Scientist: The target is a TOG domain-containing protein from fabids.

Target sequence: MNCVVLVEFQQLLQLLLKASQDKRFVCEEAERALGSMVGSMTPLPLLQKLRVSVSHKNLRIKAKAAVSLSKCVSKMVNEEMEEFGMEKLIEVAADLVNDRLPEARDAARSIATSVYEAIIKDVEVEEKMEVWQSFCHSKLTPINAISILKNVKA

Starting minibinder: SVEERIQDAKAALVPFMKADARLRRLKKEGAGKDEIKAARDLVSRKNIAHLRALTRLFEEIKASQ

Predicted structure:
């Protein structure tokens, strides 16, 4: 059995929980371990597991999951982002961009920026904003599209 | 090796679980403040040791890629 799979099942949830707690030294070590986990793992499978936690009712757990997810996205090539779904990524960002916690808002902006860069990769400079705005309005509700466009500078 | 780091992480988990279970028992039994504080401090130290073992494991995995 692959040791990475075993670690993912038990350790991701525990790391998110510990990183969301108030105990400073434990929280800091959990964040370090979580960062190392994200840095060592193939991003797409890990991102699919993190997707569940970015909707968590606990605001701190949600924020830590959002940060970890944004780091996974930043490592992904366009083909991996397409496989997960650009629509799903921008929806996650839209749900978090006005979150109560700044860490979650920062993660949302990072995710949205990664999607922007992927969408406009081969687009002429003069057309980048139109293509981006069209994508956001086609994939999101009007309110969410406005929110994303306000919070992500092209 | 990655296998050695897996065994280190598993070994570090056991003392944490024992310390945590003991703290829970002491709270239920109404132990004194000093005993609770010492037990809480032990849990924290074992938790940190386990988390550091996990960091070493993940860094070893990354280095092996």
């Amino acid at each position: 059995m692959n040791c990475v799979v075993l670690v993912e099942f038990q350790q991701l949830l525990q790391l998110l929980l510990k990183a969301s707690q108030d105990k400073r030294f434990v929280c800091e070590e959990a964040e370090r371990a979580l960062g190392s986990m994200v840095g060592s793992m193939t991003p797409l499978p890990l991102l699919q597991k993190l997707r569940v936690s970015v909707s968590h009712k606990n605001l701190r757990i949600k924020a830590k999951a959002a940060v970890s997810l944004s780091k996974c996205v930043s490592k992904m090539v366009n083909e991996e982002m397409e496989e997960f779904g650009m629509e799903k990524l921008i929806e996650v960002a839209a749900d978090l961009v006005n979150d109560r916690l700044p860490e979650a808002r920062d993660a949302a902006r990072s995710i949205a920026t990664s999607v922007y860069e992927a969408i406009i990769k081969d687009v002429e400079v003069e057309e980048k904003m139109e293509v981006w705005q069209s994508f956001c309005h086609s994939k999101l509700t009007p309110i969410n599209a406005i929110s994303i466009l306000k919070n992500v500078k092209a | 090796s990655v296998e050695e780091r897996i065994q280190d992480a598993k070994a570090a988990l056991v003392p944490f679980m024992k310390a945590d279970a003991r703290l829970r028992r002491l709270k239920k039994e109404g132990a004194g403040k000093d005993e609770i504080k010492a037990a809480r401090d032990l849990v924290s130290r074992k938790n940190i040791a386990h988390l550091r073992a996990l960091t070493r494991l993940f860094e070893e995995i990354k280095a092996s890629q």

Colleague: Nothing here is measured; every structure and every effect on binding is a model's prediction.

Scientist: Is the T55R mutant predicted to bind more tightly than the starting design?

Colleague: No, far more weakly. Thr55, in the binder's second helix, hydrogen-bonds to the backbone of target Ala33. Arginine trades that for a salt bridge with target Glu29 and contact with Arg32 and Ala33. The small threonine apparently fits better, so it stays.

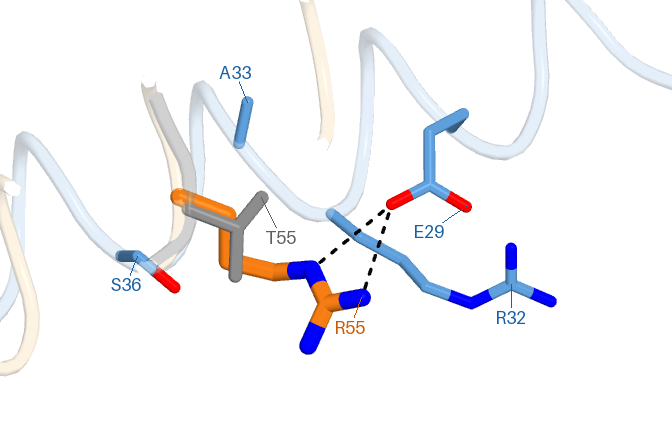
T55R beside target Glu29, Arg32, Ala33 and Ser36, with the old side chain gray, the new one orange and target residues blue. Here and below, any dashes link polar atoms that lie close in one sampled model; the text counts only contacts that most of the models share.

Scientist: Suppose S44D were present. Would we expect a poorer binder?

Colleague: No, a better one. Ser44, earlier in that helix, only grazes target Val26. Aspartate lies against Lys23, in a target loop, and forms a salt bridge that probably explains the gain, although binder Arg40 now sits near that same positive charge. This mutant becomes the running best.

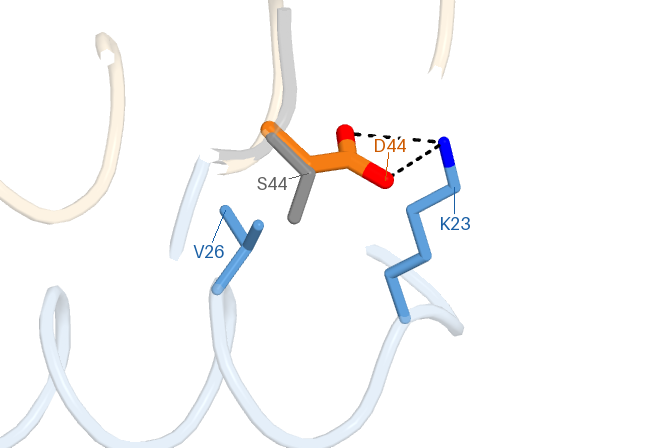
S44D with target Lys23 and Val26.

Scientist: Compared with the running best, does D44Y improve predicted binding?

Colleague: No, it declines. Tyrosine rests against target Lys23, Phe25 and Val26 but gives up the salt bridge. Charge seems to matter more here than added surface, and Asp44 stays.

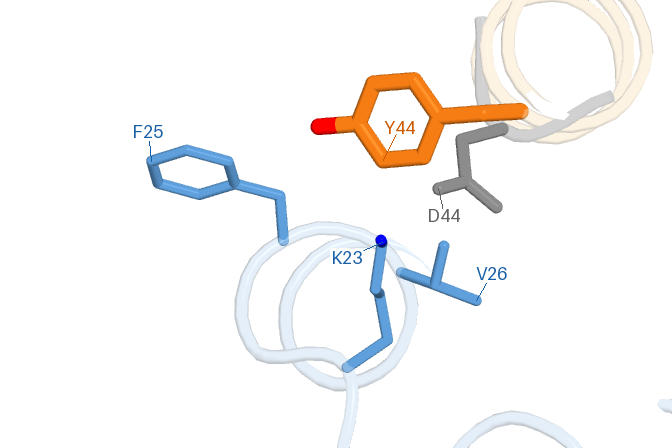
D44Y with target Lys23, Phe25 and Val26.

Scientist: If we introduce E59A, should we expect an improvement?

Colleague: No, expect a decline. Glu59, late in the binder's second helix, touches and hydrogen-bonds to target Ser36. Alanine is short, has no polar side-chain group and makes no lasting contact with the target.

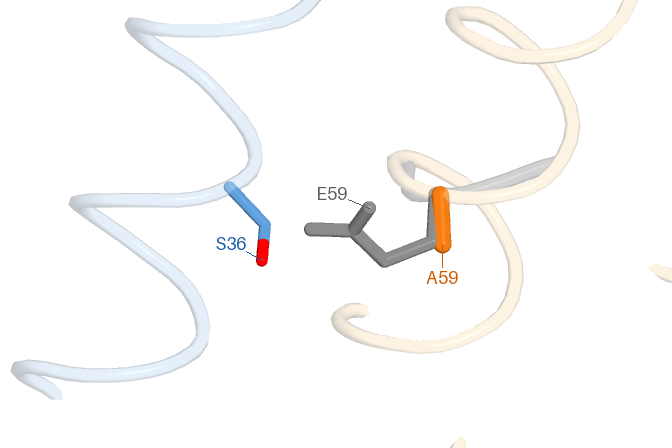
E59A with target Ser36.

Scientist: If we swap in L54E, does the modelled hold on the target change?

Colleague: Yes, it loses a great deal of hold. Binder Leu54 sits against target Gln11. Glutamate keeps that contact and even adds a hydrogen bond, but the cost of partly burying a charge probably outweighs it.

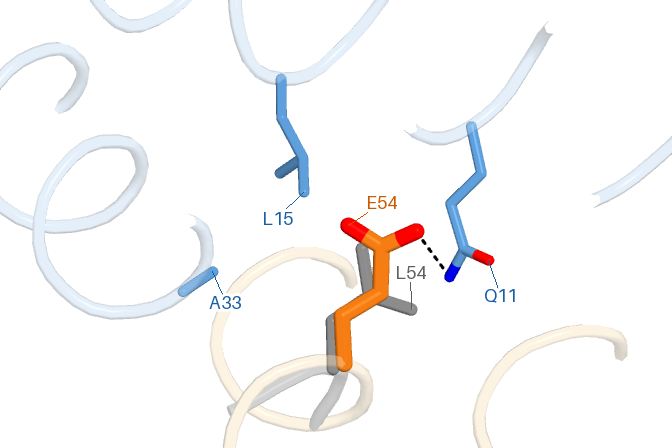
L54E with target Gln11, Leu15 and Ala33.

Scientist: Does I61T reduce predicted affinity?

Colleague: No, it seems steady. Ile61, near the binder's C-terminus, leans on target Ser40, which threonine only brushes. Binder Phe58 also loses contact with target Met41. This edge looks tolerant, but with no gain, the running best keeps isoleucine.

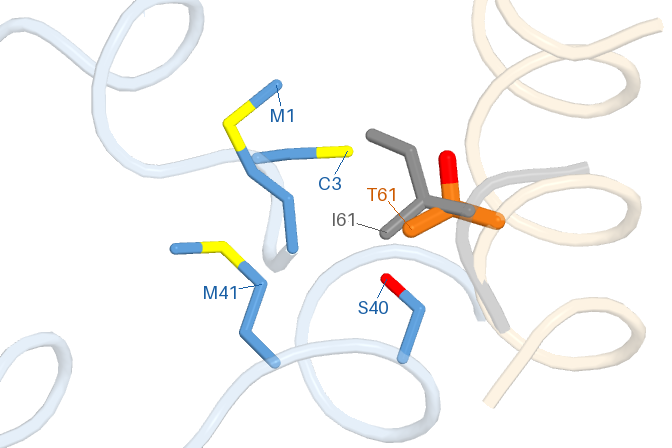
I61T with target Met1, Cys3, Ser40 and Met41.

Scientist: Is the L51N mutant predicted to bind more tightly than the running best?

Colleague: No, much more weakly. Binder Leu51 nestles among target Lys18, Glu29 and Ala30, in the middle of the interface. With asparagine, the binder can't be placed reliably, so its new contacts are unknown. Leucine probably suits the nonpolar parts of those residues better than an amide does.

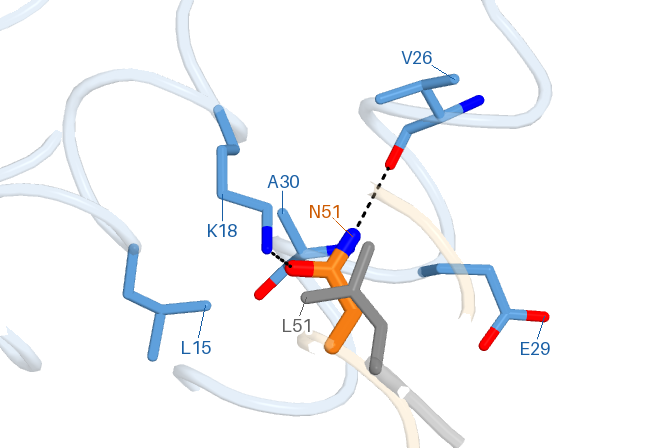
L51N with target Leu15, Lys18, Val26, Glu29 and Ala30.

Scientist: Suppose we had I48D. Would the predicted binding be poorer?

Colleague: Yes, far poorer. Ile48, one turn earlier in the binder's helix, lies against target Glu29. The mutant has no trustworthy bound arrangement, but replacing a hydrophobic contact with a negative charge beside a glutamate is plausibly costly.

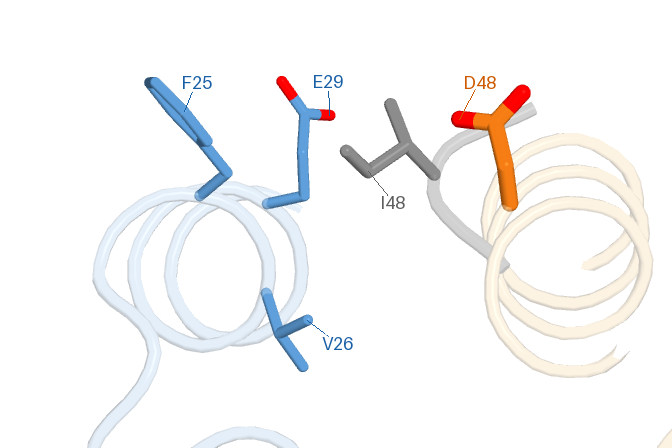
I48D with target Phe25, Val26 and Glu29.

Scientist: And does I48L improve on the running best in the predictions?

Colleague: No, binding declines sharply. Leucine keeps the contact with target Glu29 and adds Phe25, while binder Phe58 loses target Met41. Those contacts don't explain so large a drop. Since both replacements fail, isoleucine's branched shape may matter as well as its hydrophobicity.

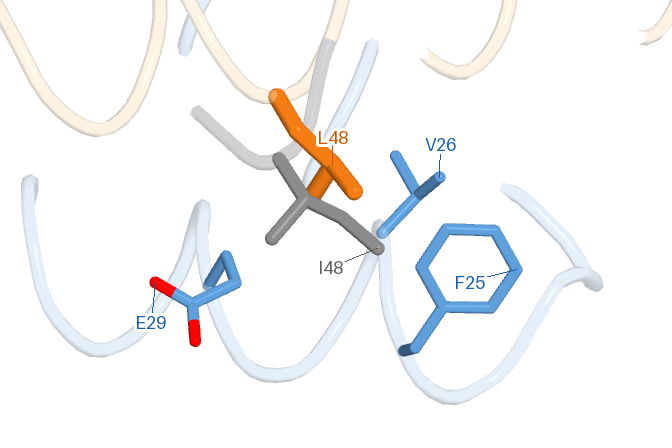
I48L with target Phe25, Val26 and Glu29.

Scientist: Should we expect K62D to improve the binder?

Colleague: No, expect a steep decline. Binder Lys62 rests on target Ser40, whereas the shorter aspartate only skims Gly39 and Ser40. Binder Thr55 and Glu59 lose their hydrogen bonds to the target, while binder Lys10 and Leu13 gain contacts, including a salt bridge from Lys10 to target Glu8. That suggests the binder shifts into a less favorable position.

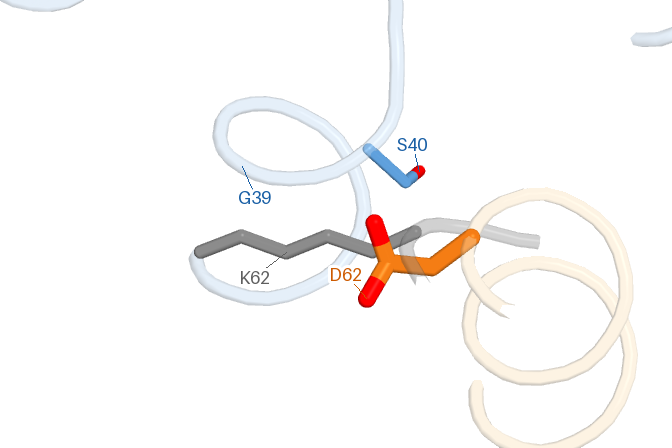
K62D with target Gly39 and Ser40.

Scientist: With Q65N swapped in, does the modelled binder hold on any differently?

Colleague: Yes, it loses hold. Gln65, in the binder's terminal loop, hydrogen-bonds to the backbone of target Ser40. The shorter asparagine does too, so the contacts leave this decline unexplained.

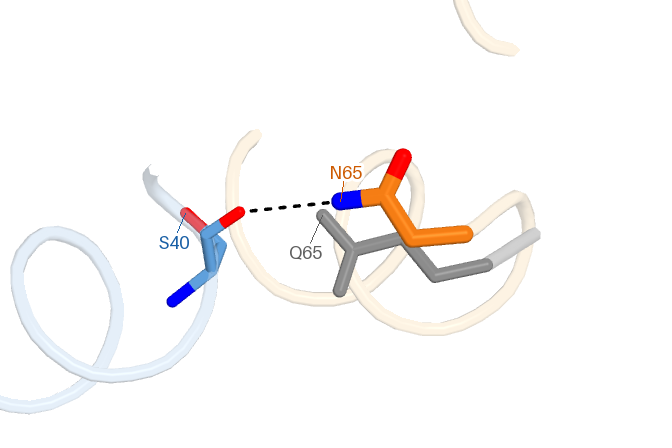
Q65N with target Ser40.

Scientist: Does R52V lower the computed affinity?

Colleague: Yes, it seems to fall greatly. Binder Arg52, at mid-interface, lies along target Glu29 and forms a salt bridge with it. The valine mutant's placement is uncertain, but valine has neither the charge nor the reach for that pairing, which is the likely cause.

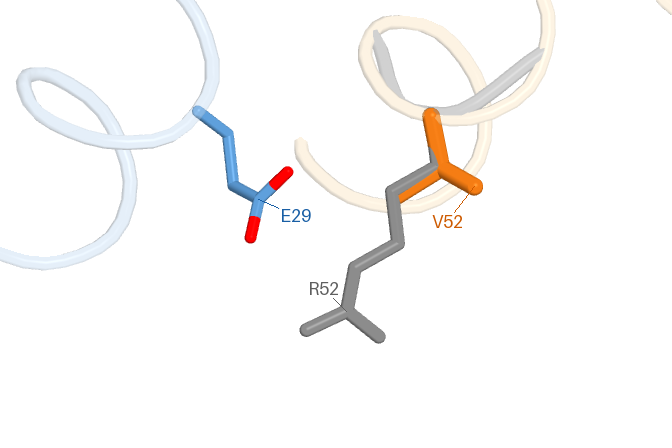
R52V laid onto the earlier design's pose, with target Glu29.

Scientist: Is the T55E mutant predicted to bind more tightly than the running best?

Colleague: No, more weakly. Glutamate touches target Arg32 and Ala33, but loses the backbone hydrogen bond and brings a like charge near Glu29. Binder Glu59 also lets go of target Ser36, and new contacts from the binder's Lys10 and Leu13 don't compensate. Long side chains of either charge fare worse here, which points to threonine's size and hydrogen bond.

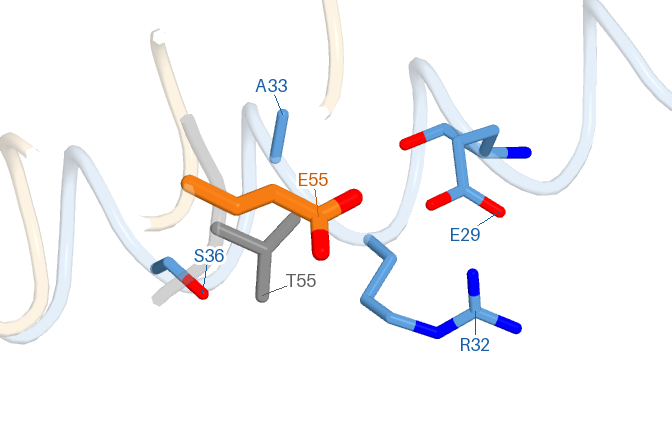
T55E with target Glu29, Arg32, Ala33 and Ser36.

Scientist: Suppose E59S were present. Would we expect a poorer binder?

Colleague: Yes, a poorer one. Serine can hydrogen-bond in principle, but here it scarcely reaches target Ser36, and the bond is lost. Together with the alanine mutant, this suggests that binder position 59 needs length as well as polarity.

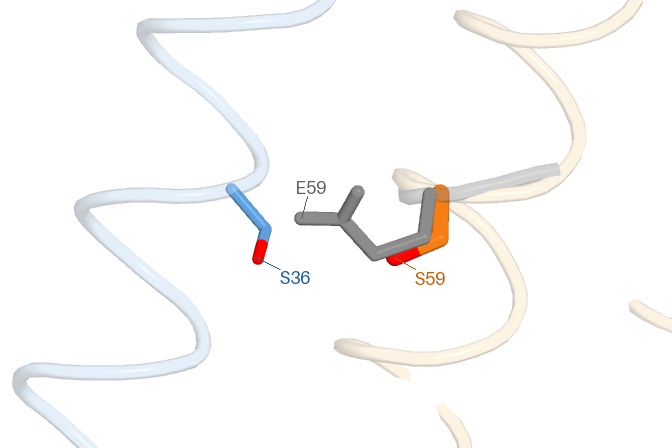
E59S with target Ser36.

Scientist: Against the running best, does N47D improve predicted binding?

Colleague: Yes, it improves. Asn47, in the binder's second helix, touches and hydrogen-bonds to target Lys18. Aspartate keeps the contact and makes it a salt bridge, while binder Asp44 gains contact with target Val26. Adding a complementary charge with almost no change of shape probably accounts for the gain. This is the new running best.

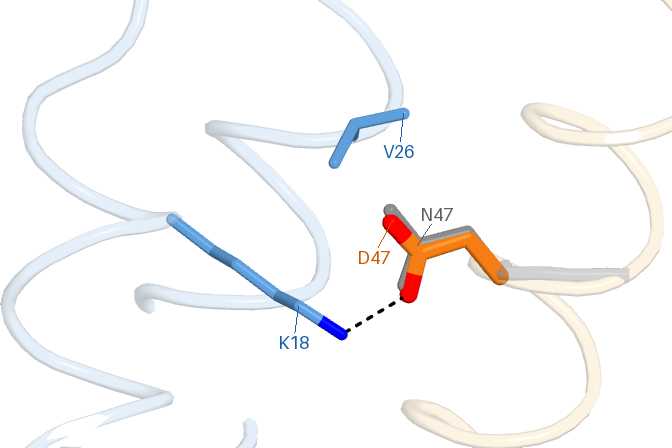
N47D with target Lys18 and Val26.

Scientist: If we introduce R40E, should we expect an improvement?

Colleague: No, expect no meaningful change. Binder Arg40 sits near the like charge of target Lys23. Glutamate removes that pairing but forms no stable contact of its own, so this position seems peripheral. Arginine stays.

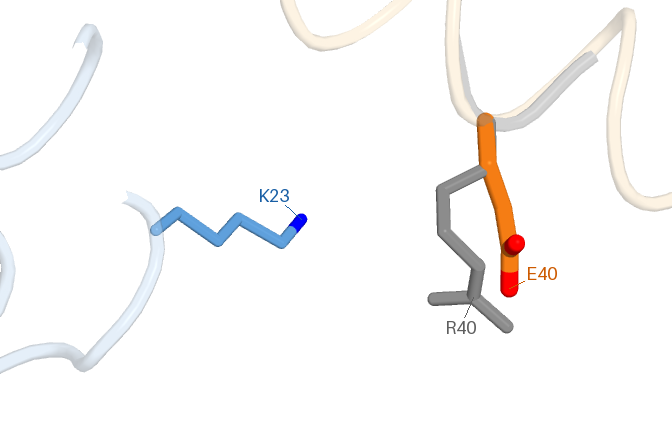
R40E with target Lys23.

Scientist: Which design is best overall?

Colleague: The one carrying S44D and N47D. It is predicted to bind far better than the starting design, and its interface is modelled with confidence.

Final sequence: SVEERIQDAKAALVPFMKADARLRRLKKEGAGKDEIKAARDLVDRKDIAHLRALTRLFEEIKASQ

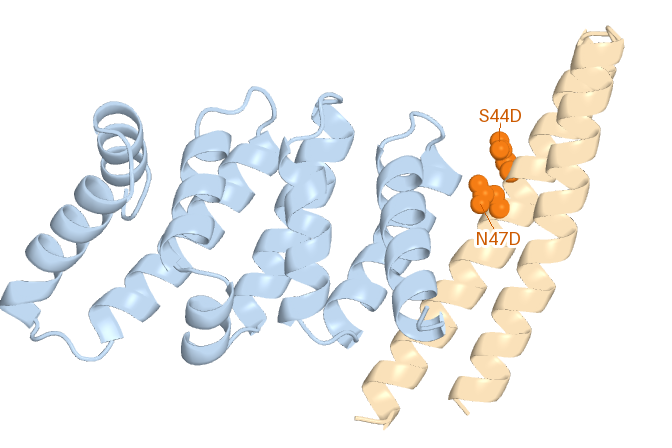
The whole final complex, with the target pale blue, the binder pale orange and the side chains that differ from the start as orange spheres.

Scientist: So what does this target want from a binder?

Colleague: The predictions favor one helix with a hydrophobic center and well-placed charges. Binder Ile48, Leu51 and Leu54 cover the surface around target Glu29, Ala30 and Gln11. Phe58, never varied, meets target Ser36, Met37 and Met41. Aspartates at binder positions 44 and 47 pair with target Lys23 and Lys18, and binder Arg52 pairs with target Glu29.

Further along the binder, the predictions favor a small hydrogen-bonding threonine at 55, a long glutamate at 59 to reach target Ser36, and Lys62 and Gln65 beside target Ser40. Binder positions 40 and 61 tolerate the edits tried.

They disfavor polar replacements in the hydrophobic center, long charged side chains at 55, shorter ones at 59, 62 and 65, and giving up the salt bridge at 44 or 52. Even a swap as mild as isoleucine to leucine at 48 is predicted to be costly.